Interviewer: An arginine on a strand of the target meets two acidic side chains from our starting minibinder. The target is BioD, the ATP-dependent dethiobiotin synthetase of Rhodopseudomonas palustris.

Its sequence: MTPRIVVTGTDTDIGKTVFSAGLAGFLQASYWKPVQAGLDGGTDSSRVAALSGLPPQRILPERFRLNTPASPHLAAQIDGVRIELDALDVPQIAGSLVIEGAGGLMVPLNSDTLYIDVFARWNLPVVLCARTALGTINHALLSVEALRRRGIPICGIAFIGDDHRDSEDIICAIGQVRRLGRLPRLDPLDRHTLQAAFKTSFNREDFTS

The 64-residue starting binder: MSERERTADDRTPEEVWAEMQRVNPARWPLLFNSGGAPTDEADELEAELDRLQDQYFRAERRRR

Computed backbone of the complex, before any changes:
Amino acid sequence: MTPRIVVTGTDTDIGKTVFSAGLAGFLQASYWKPVQAGLDGGTDSSRVAALSGLPPQRILPERFRLNTPASPHLAAQIDGVRIELDALDVPQIAGSLVIEGAGGLMVPLNSDTLYIDVFARWNLPVVLCARTALGTINHALLSVEALRRRGIPICGIAFIGDDHRDSEDIICAIGQVRRLGRLPRLDPLDRHTLQAAFKTSFNREDFTS
Amino acid sequence: MSERERTADDRTPEEVWAEMQRVNPARWPLLFNSGGAPTDEADELEAELDRLQDQYFRAERRRR
Repeated sequence: MTPRIVVTGTDTDIGKTVFSAGLAGFLQASYWKPVQAGLDGGTDSSRVAALSGLPPQRILPERFRLNTPASPHLAAQIDGVRIELDALDVPQIAGSLVIEGAGGLMVPLNSDTLYIDVFARWNLPVVLCARTALGTINHALLSVEALRRRGIPICGIAFIGDDHRDSEDIICAIGQVRRLGRLPRLDPLDRHTLQAAFKTSFNREDFTS
Repeated sequence: MSERERTADDRTPEEVWAEMQRVNPARWPLLFNSGGAPTDEADELEAELDRLQDQYFRAERRRR
């Protein structure tokens, strides 16, 4: 099986890049971050390169490398480019692929397009990352509704953070979505601890069907 | 010489993307071997990727 999976989240800064690194290593997939906004201080691709254990050639170049750490539409505007929907069509690559989206679904790419419109065009299964912190139930259920309204397939929800099993369970029950597992806080966070956490916290079969 | 570079600017988006894929993997050893410190080689590679991105967008505009 050669799954093609989109990783997105309920919000920014919830650990989506660490999750993507672990998943790409777990599946021995290529990794693609189509739009990087902000290049100073490292990129999401550089974090994946450090954490995933993937050979360098499996970390694909970004389609848009934008200088300003702002929402994609503003960063693109500042750089004098427009992110068109079809400019983000999935590149032809062999094998499995993990595509990391932006910090949420309703993220503008330009005045006419949200990142969720790109997800709908790809029609690839989505892993929705959600933190286990207070308030996540509302954000996760709204995200599931937005994905379903657009016919986007949902692989399941991956939780990130400390154990909060009651919230995790109620989200998946009400949302009628698969609970993929939970990526705990890792100390230290490195390639080896991340690999071990994926082996104990996730089932590879959940990503290949 | 200048003529060769003009011919390279006629590349399709797919050809430019393939070049980006060939060049990009060197980013990671350069970053890790320097311990994250900037080097002339790393800066040159980032500049090359910036040029290739610009060429990609130009090639896309020509196609449309």

Designer: That residue is target Arg65, paired with binder Glu46 and Asp50. All structures here are computed, and all outcomes are predictions rather than measurements.

Interviewer: Would p.Trp17Met, p.Asn24Met, p.Pro25Glu and p.Leu49Glu together leave the design binding any differently?

Designer: Yes, far more weakly, by prediction. In the binder's first helix, Trp17 originally lies against target Trp32, Pro61, Arg63 and Pro91, Asn24 hydrogen-bonds to target Ile59's backbone, and Pro25 meets target Pro56 and Gln57. Leu49, in the second helix, grazes target Arg65. The edited binder has no reliable placement, and no single edit can be blamed.

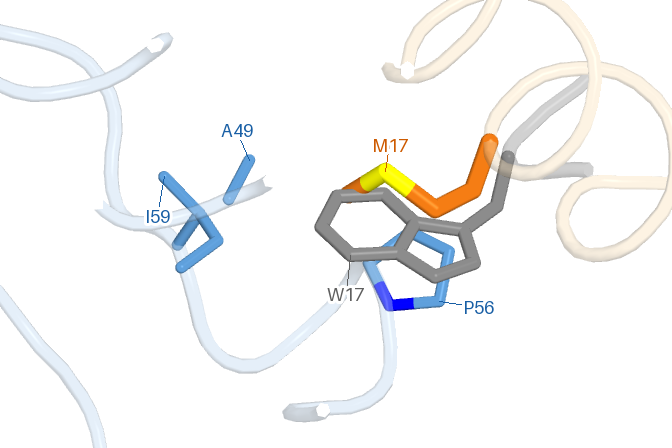
The p.Trp17Met edit, with the old binder overlaid on the new pose: old side chain gray, new orange, and target Ala49, Pro56 and Ile59 blue. In every panel, a dashed line is a polar contact in that particular model; the text goes by what most predictions agree on, which may be fewer bonds.

Interviewer: Tell me what p.Arg27Phe, p.Gln53Ser and p.Glu60Val do to affinity.

Designer: They sharply lower predicted affinity, leaving the docking uncertain. Phenylalanine cannot reproduce Arg27's salt bridge to target Glu62, and serine is shorter than Gln53, which reaches target Phe64 and Arg65. Glu60 only brushes target Ala87.

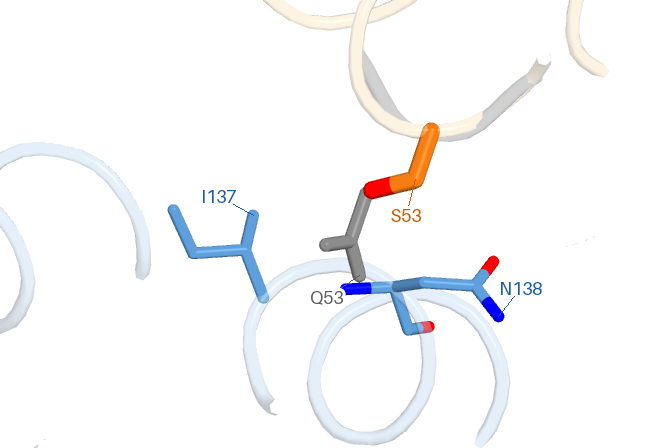
The p.Gln53Ser edit in overlay, with target Ile137 and Asn138.

Interviewer: If the binder carried only p.Gln53Ser, would binding get stronger?

Designer: No, it is predicted to weaken greatly, with no dependable pose. Glutamine's packing and its hydrogen bond to target Arg65's backbone apparently matter in this design.

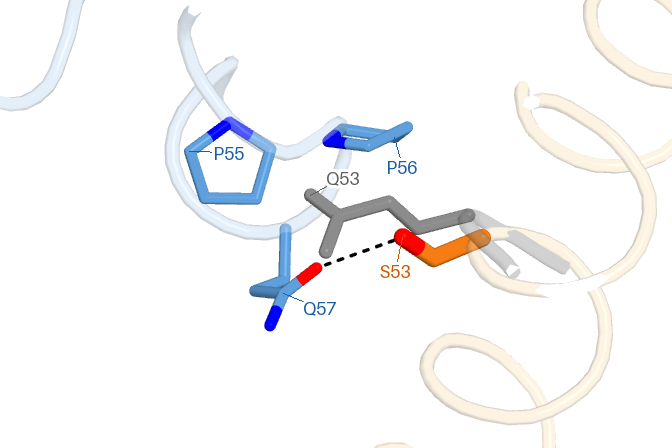
The p.Gln53Ser edit in overlay, with target Pro55, Pro56 and Gln57.

Interviewer: Where does a design with p.Pro25Leu, p.Arg27His and p.Trp28Met stand against the running best?

Designer: Far behind in predicted binding, and differently docked. Trp28 originally covers target Ser45, Ser46, Ala49, Pro56 and Ile59, whereas Met28 meets target Ile14, Arg47 and Leu51. Leu25 moves to target Ala50 and Leu51, and His27, without the salt bridge, skims target Gly41.

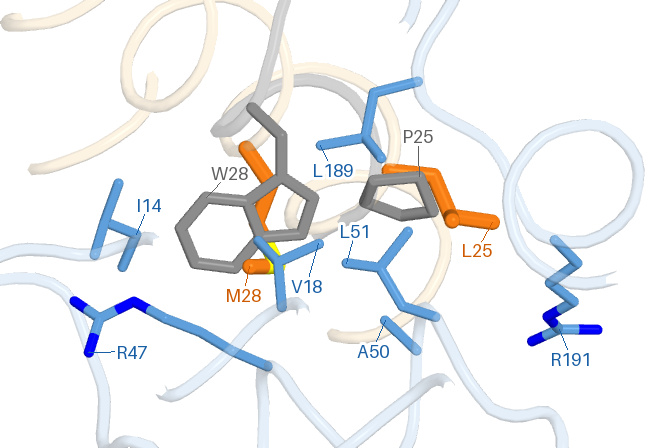
The p.Trp28Met and p.Pro25Leu edits in overlay, with target Ile14, Arg47, Ala50 and Leu51.

Interviewer: Suppose I introduce p.Glu60Phe. What happens to binding?

Designer: Predicted binding increases, making this the running best. Where glutamate hardly reaches the target, phenylalanine rests against its Asp86 and Ala87. The ring probably buries more surface, and removing a negative charge near that aspartate may help.

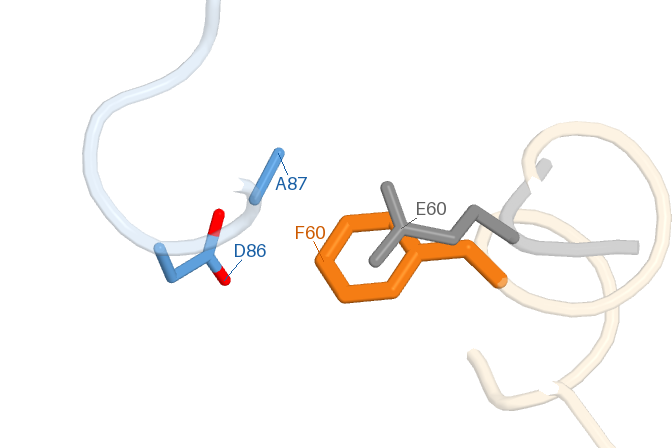
The p.Glu60Phe edit beside target Asp86 and Ala87.

Interviewer: Would p.Trp28Ser make that design bind any differently?

Designer: Yes, much more weakly in the model. Of tryptophan's broad target patch, serine keeps only Pro56. Binder Phe32 picks up target Ser45 and Ser46, but seemingly cannot replace the missing bulk.

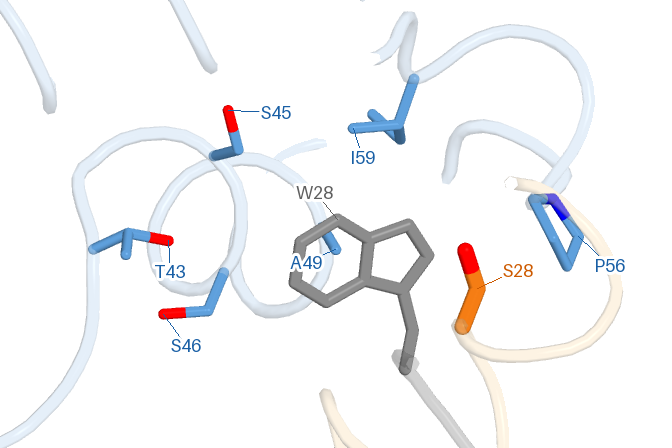
The p.Trp28Ser edit with target Ser45, Ser46, Ala49, Pro56 and Ile59.

Interviewer: What does p.Arg27His alone do to affinity?

Designer: It lowers expected affinity steeply, and no convincing pose emerges. Histidine, shorter and mostly neutral, is probably a poor substitute for arginine opposite target Glu62.

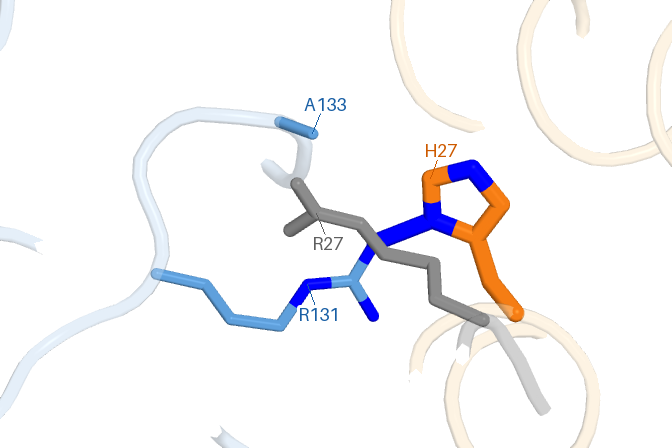
The p.Arg27His edit in overlay, with target Arg131 and Ala133.

Interviewer: With p.Gln21Met, p.Glu46Asp and p.Phe57Ala, would binding get stronger?

Designer: No, modelled binding weakens instead. Met21 adds contact with target Leu60, and Asp46 keeps the bridge to target Arg65. But Ala57 gives up the ring's packing against target Arg63 and Phe64, while binder Gln53 and Tyr56 lose their original hydrogen bonds. The missing ring is a plausible cause, though it isn't isolated.

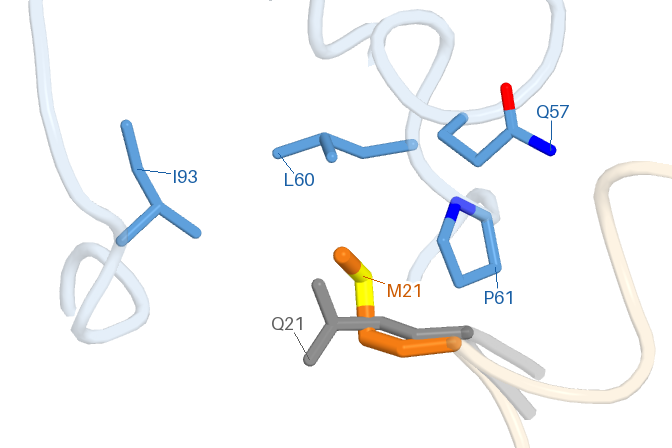
The p.Gln21Met edit near target Leu60 and Pro61.

Interviewer: Where do p.Phe32Ile, p.Ala42Ser, p.Gln53Ser and p.Tyr56Trp put the design?

Designer: Ahead in predicted binding, so all four join the running best. Trp56 loses tyrosine's hydrogen bond to target Arg63 but spans that residue and target Ala87. Ile32 still meets target Ala49 and Ala50, Ser42 makes no lasting contact, and Ser53 just grazes target Arg63. So a serine that is damaging alone is tolerated in this company, perhaps because the larger ring nearby compensates.

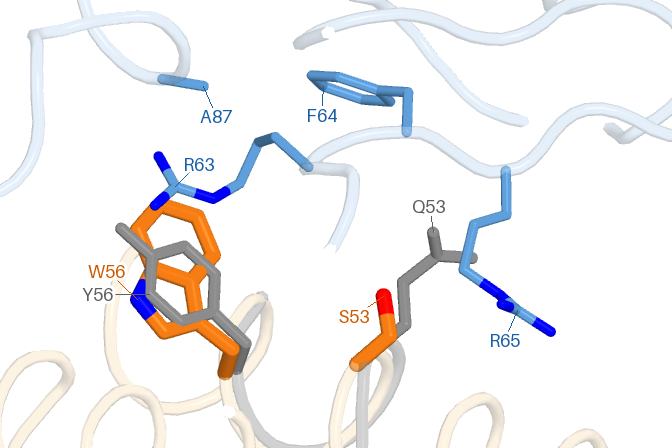
The p.Gln53Ser and p.Tyr56Trp edits with target Arg63, Phe64, Arg65 and Ala87.

Interviewer: Say I add p.Trp28Met, p.Pro29Ala and p.Asp50Asn. What happens?

Designer: Computed binding increases, and all three carry forward. Met28 retains target Ser45, Pro56 and Ile59, suggesting that it supplies nonpolar bulk that serine lacks. Ala29 stays against target Pro56, and Asn50 trades the salt bridge to target Arg65 for a hydrogen bond. New hydrogen bonds also link binder Arg27 to target Thr43 and binder Ser53 to target Arg65's backbone. The credit belongs to the combination.

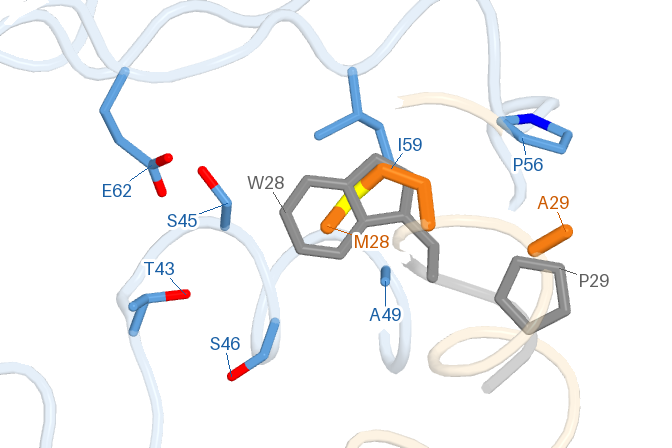
The p.Trp28Met and p.Pro29Ala edits with target Ser45, Pro56 and Ile59.

Interviewer: Would p.Pro25Lys bind any differently from the running best?

Designer: No, essentially no differently by prediction, so proline stays. Lysine keeps the contacts with target Pro56 and Gln57. Binder Arg27 loses its bridge to target Glu62 while binder Arg64 gains one to target Glu84, possibly an even exchange.

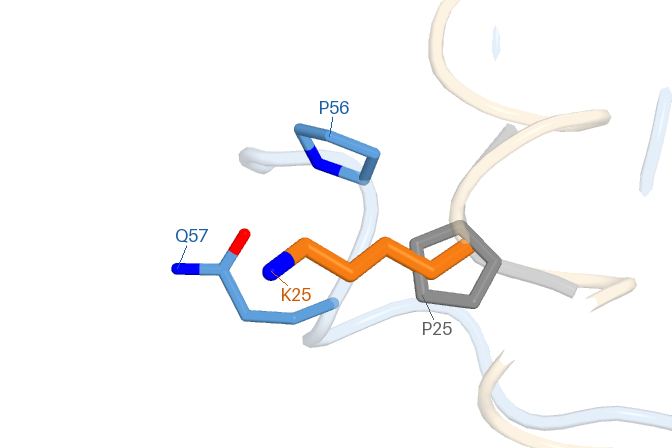
The p.Pro25Lys edit beside target Pro56 and Gln57.

Interviewer: Tell me how p.Pro25Ala, p.Phe57Ala, p.Phe60His and p.Arg61Asp affect affinity.

Designer: They lower predicted affinity. Ala25 scarcely reaches proline's partners, and Ala57 loses target Arg82. His60 hydrogen-bonds to target Asp86 but loses target Glu84, while position 61 has no stable contact either way. Binder Arg27 and Arg64 also lose their existing salt bridges, though Arg64 finds another. Reduced aromatic packing may contribute.

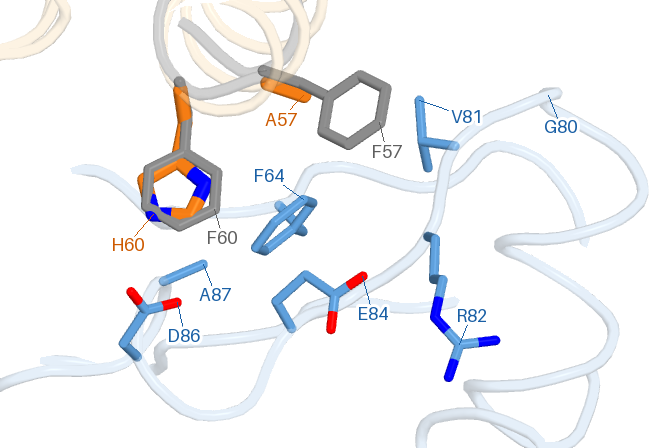
The p.Phe60His and p.Phe57Ala edits with target Phe64, Val81, Arg82, Asp86 and Ala87.

Interviewer: If it carried p.Pro25Gln, p.Asp54Leu and p.Phe57Gln, would binding strengthen?

Designer: No, modelled binding stays about the same, and none is kept. Gln25 preserves proline's contacts, and Leu54, like aspartate, only skims target Val81. Gln57 holds target Phe64 but loses target Val81 and Arg82. The contacts don't clearly explain why that costs so little.

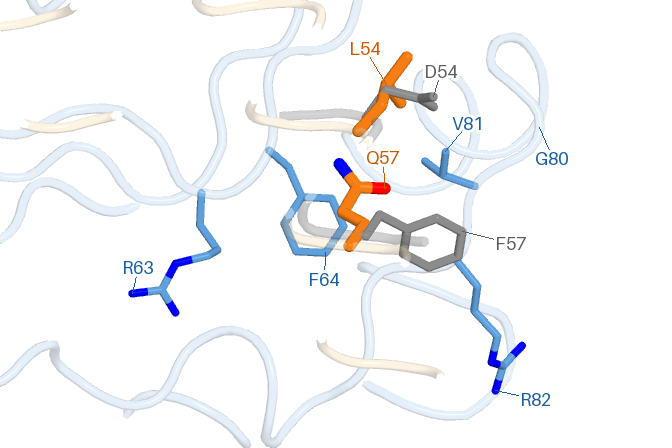
The p.Phe57Gln and p.Asp54Leu edits with target Phe64, Val81 and Arg82.

Interviewer: Where does p.Glu46Asp alone stand?

Designer: Level with the running best in predicted binding, so glutamate stays. A backbone hydrogen bond to target Arg65 disappears, but the shorter acid keeps the salt bridge, which appears sufficient.

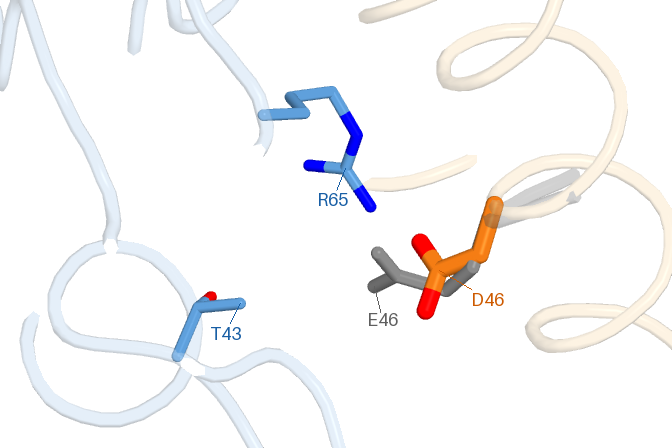
The p.Glu46Asp edit with target Thr43 and Arg65.

Interviewer: Which design comes out best overall?

Designer: The one carrying p.Trp28Met, p.Pro29Ala, p.Phe32Ile, p.Ala42Ser, p.Asp50Asn, p.Gln53Ser, p.Tyr56Trp and p.Glu60Phe. It is predicted to bind far better than the start, with a confidently modelled interface.

Its sequence: MSERERTADDRTPEEVWAEMQRVNPARMALLINSGGAPTDESDELEAELNRLSDQWFRAFRRRR

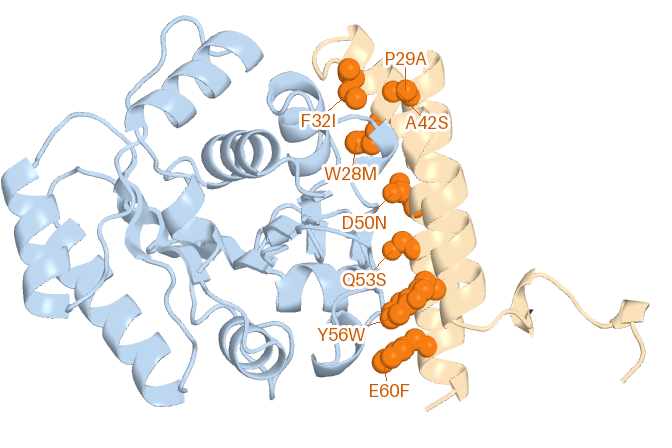
The final complex, with the target pale blue, the binder pale orange and side chains that differ from the start as orange spheres.

Interviewer: So what does this target want from a binder?

Designer: The predictions favor aromatic packing along the second helix, most clearly Phe60 against target Glu84, Asp86 and Ala87. Binder Trp56 and Phe57 extend that surface over target Arg63, Phe64 and Val81. Around target Arg65, they favor an acid of either length at binder position 46, with Asn50 and Ser53 supplying hydrogen bonds.

On the first helix, the favored design keeps Trp17 and Asn24 around target Pro61, Arg27 near target Glu62, and a sizeable nonpolar residue at 28 against target Pro56 and Ile59. Binder position 25 tolerates lysine or glutamine.

The predictions argue against serine at 28, histidine at 27, and serine at 53 without accompanying edits. Alanine at 57 is also suspect, although it appears only in combinations.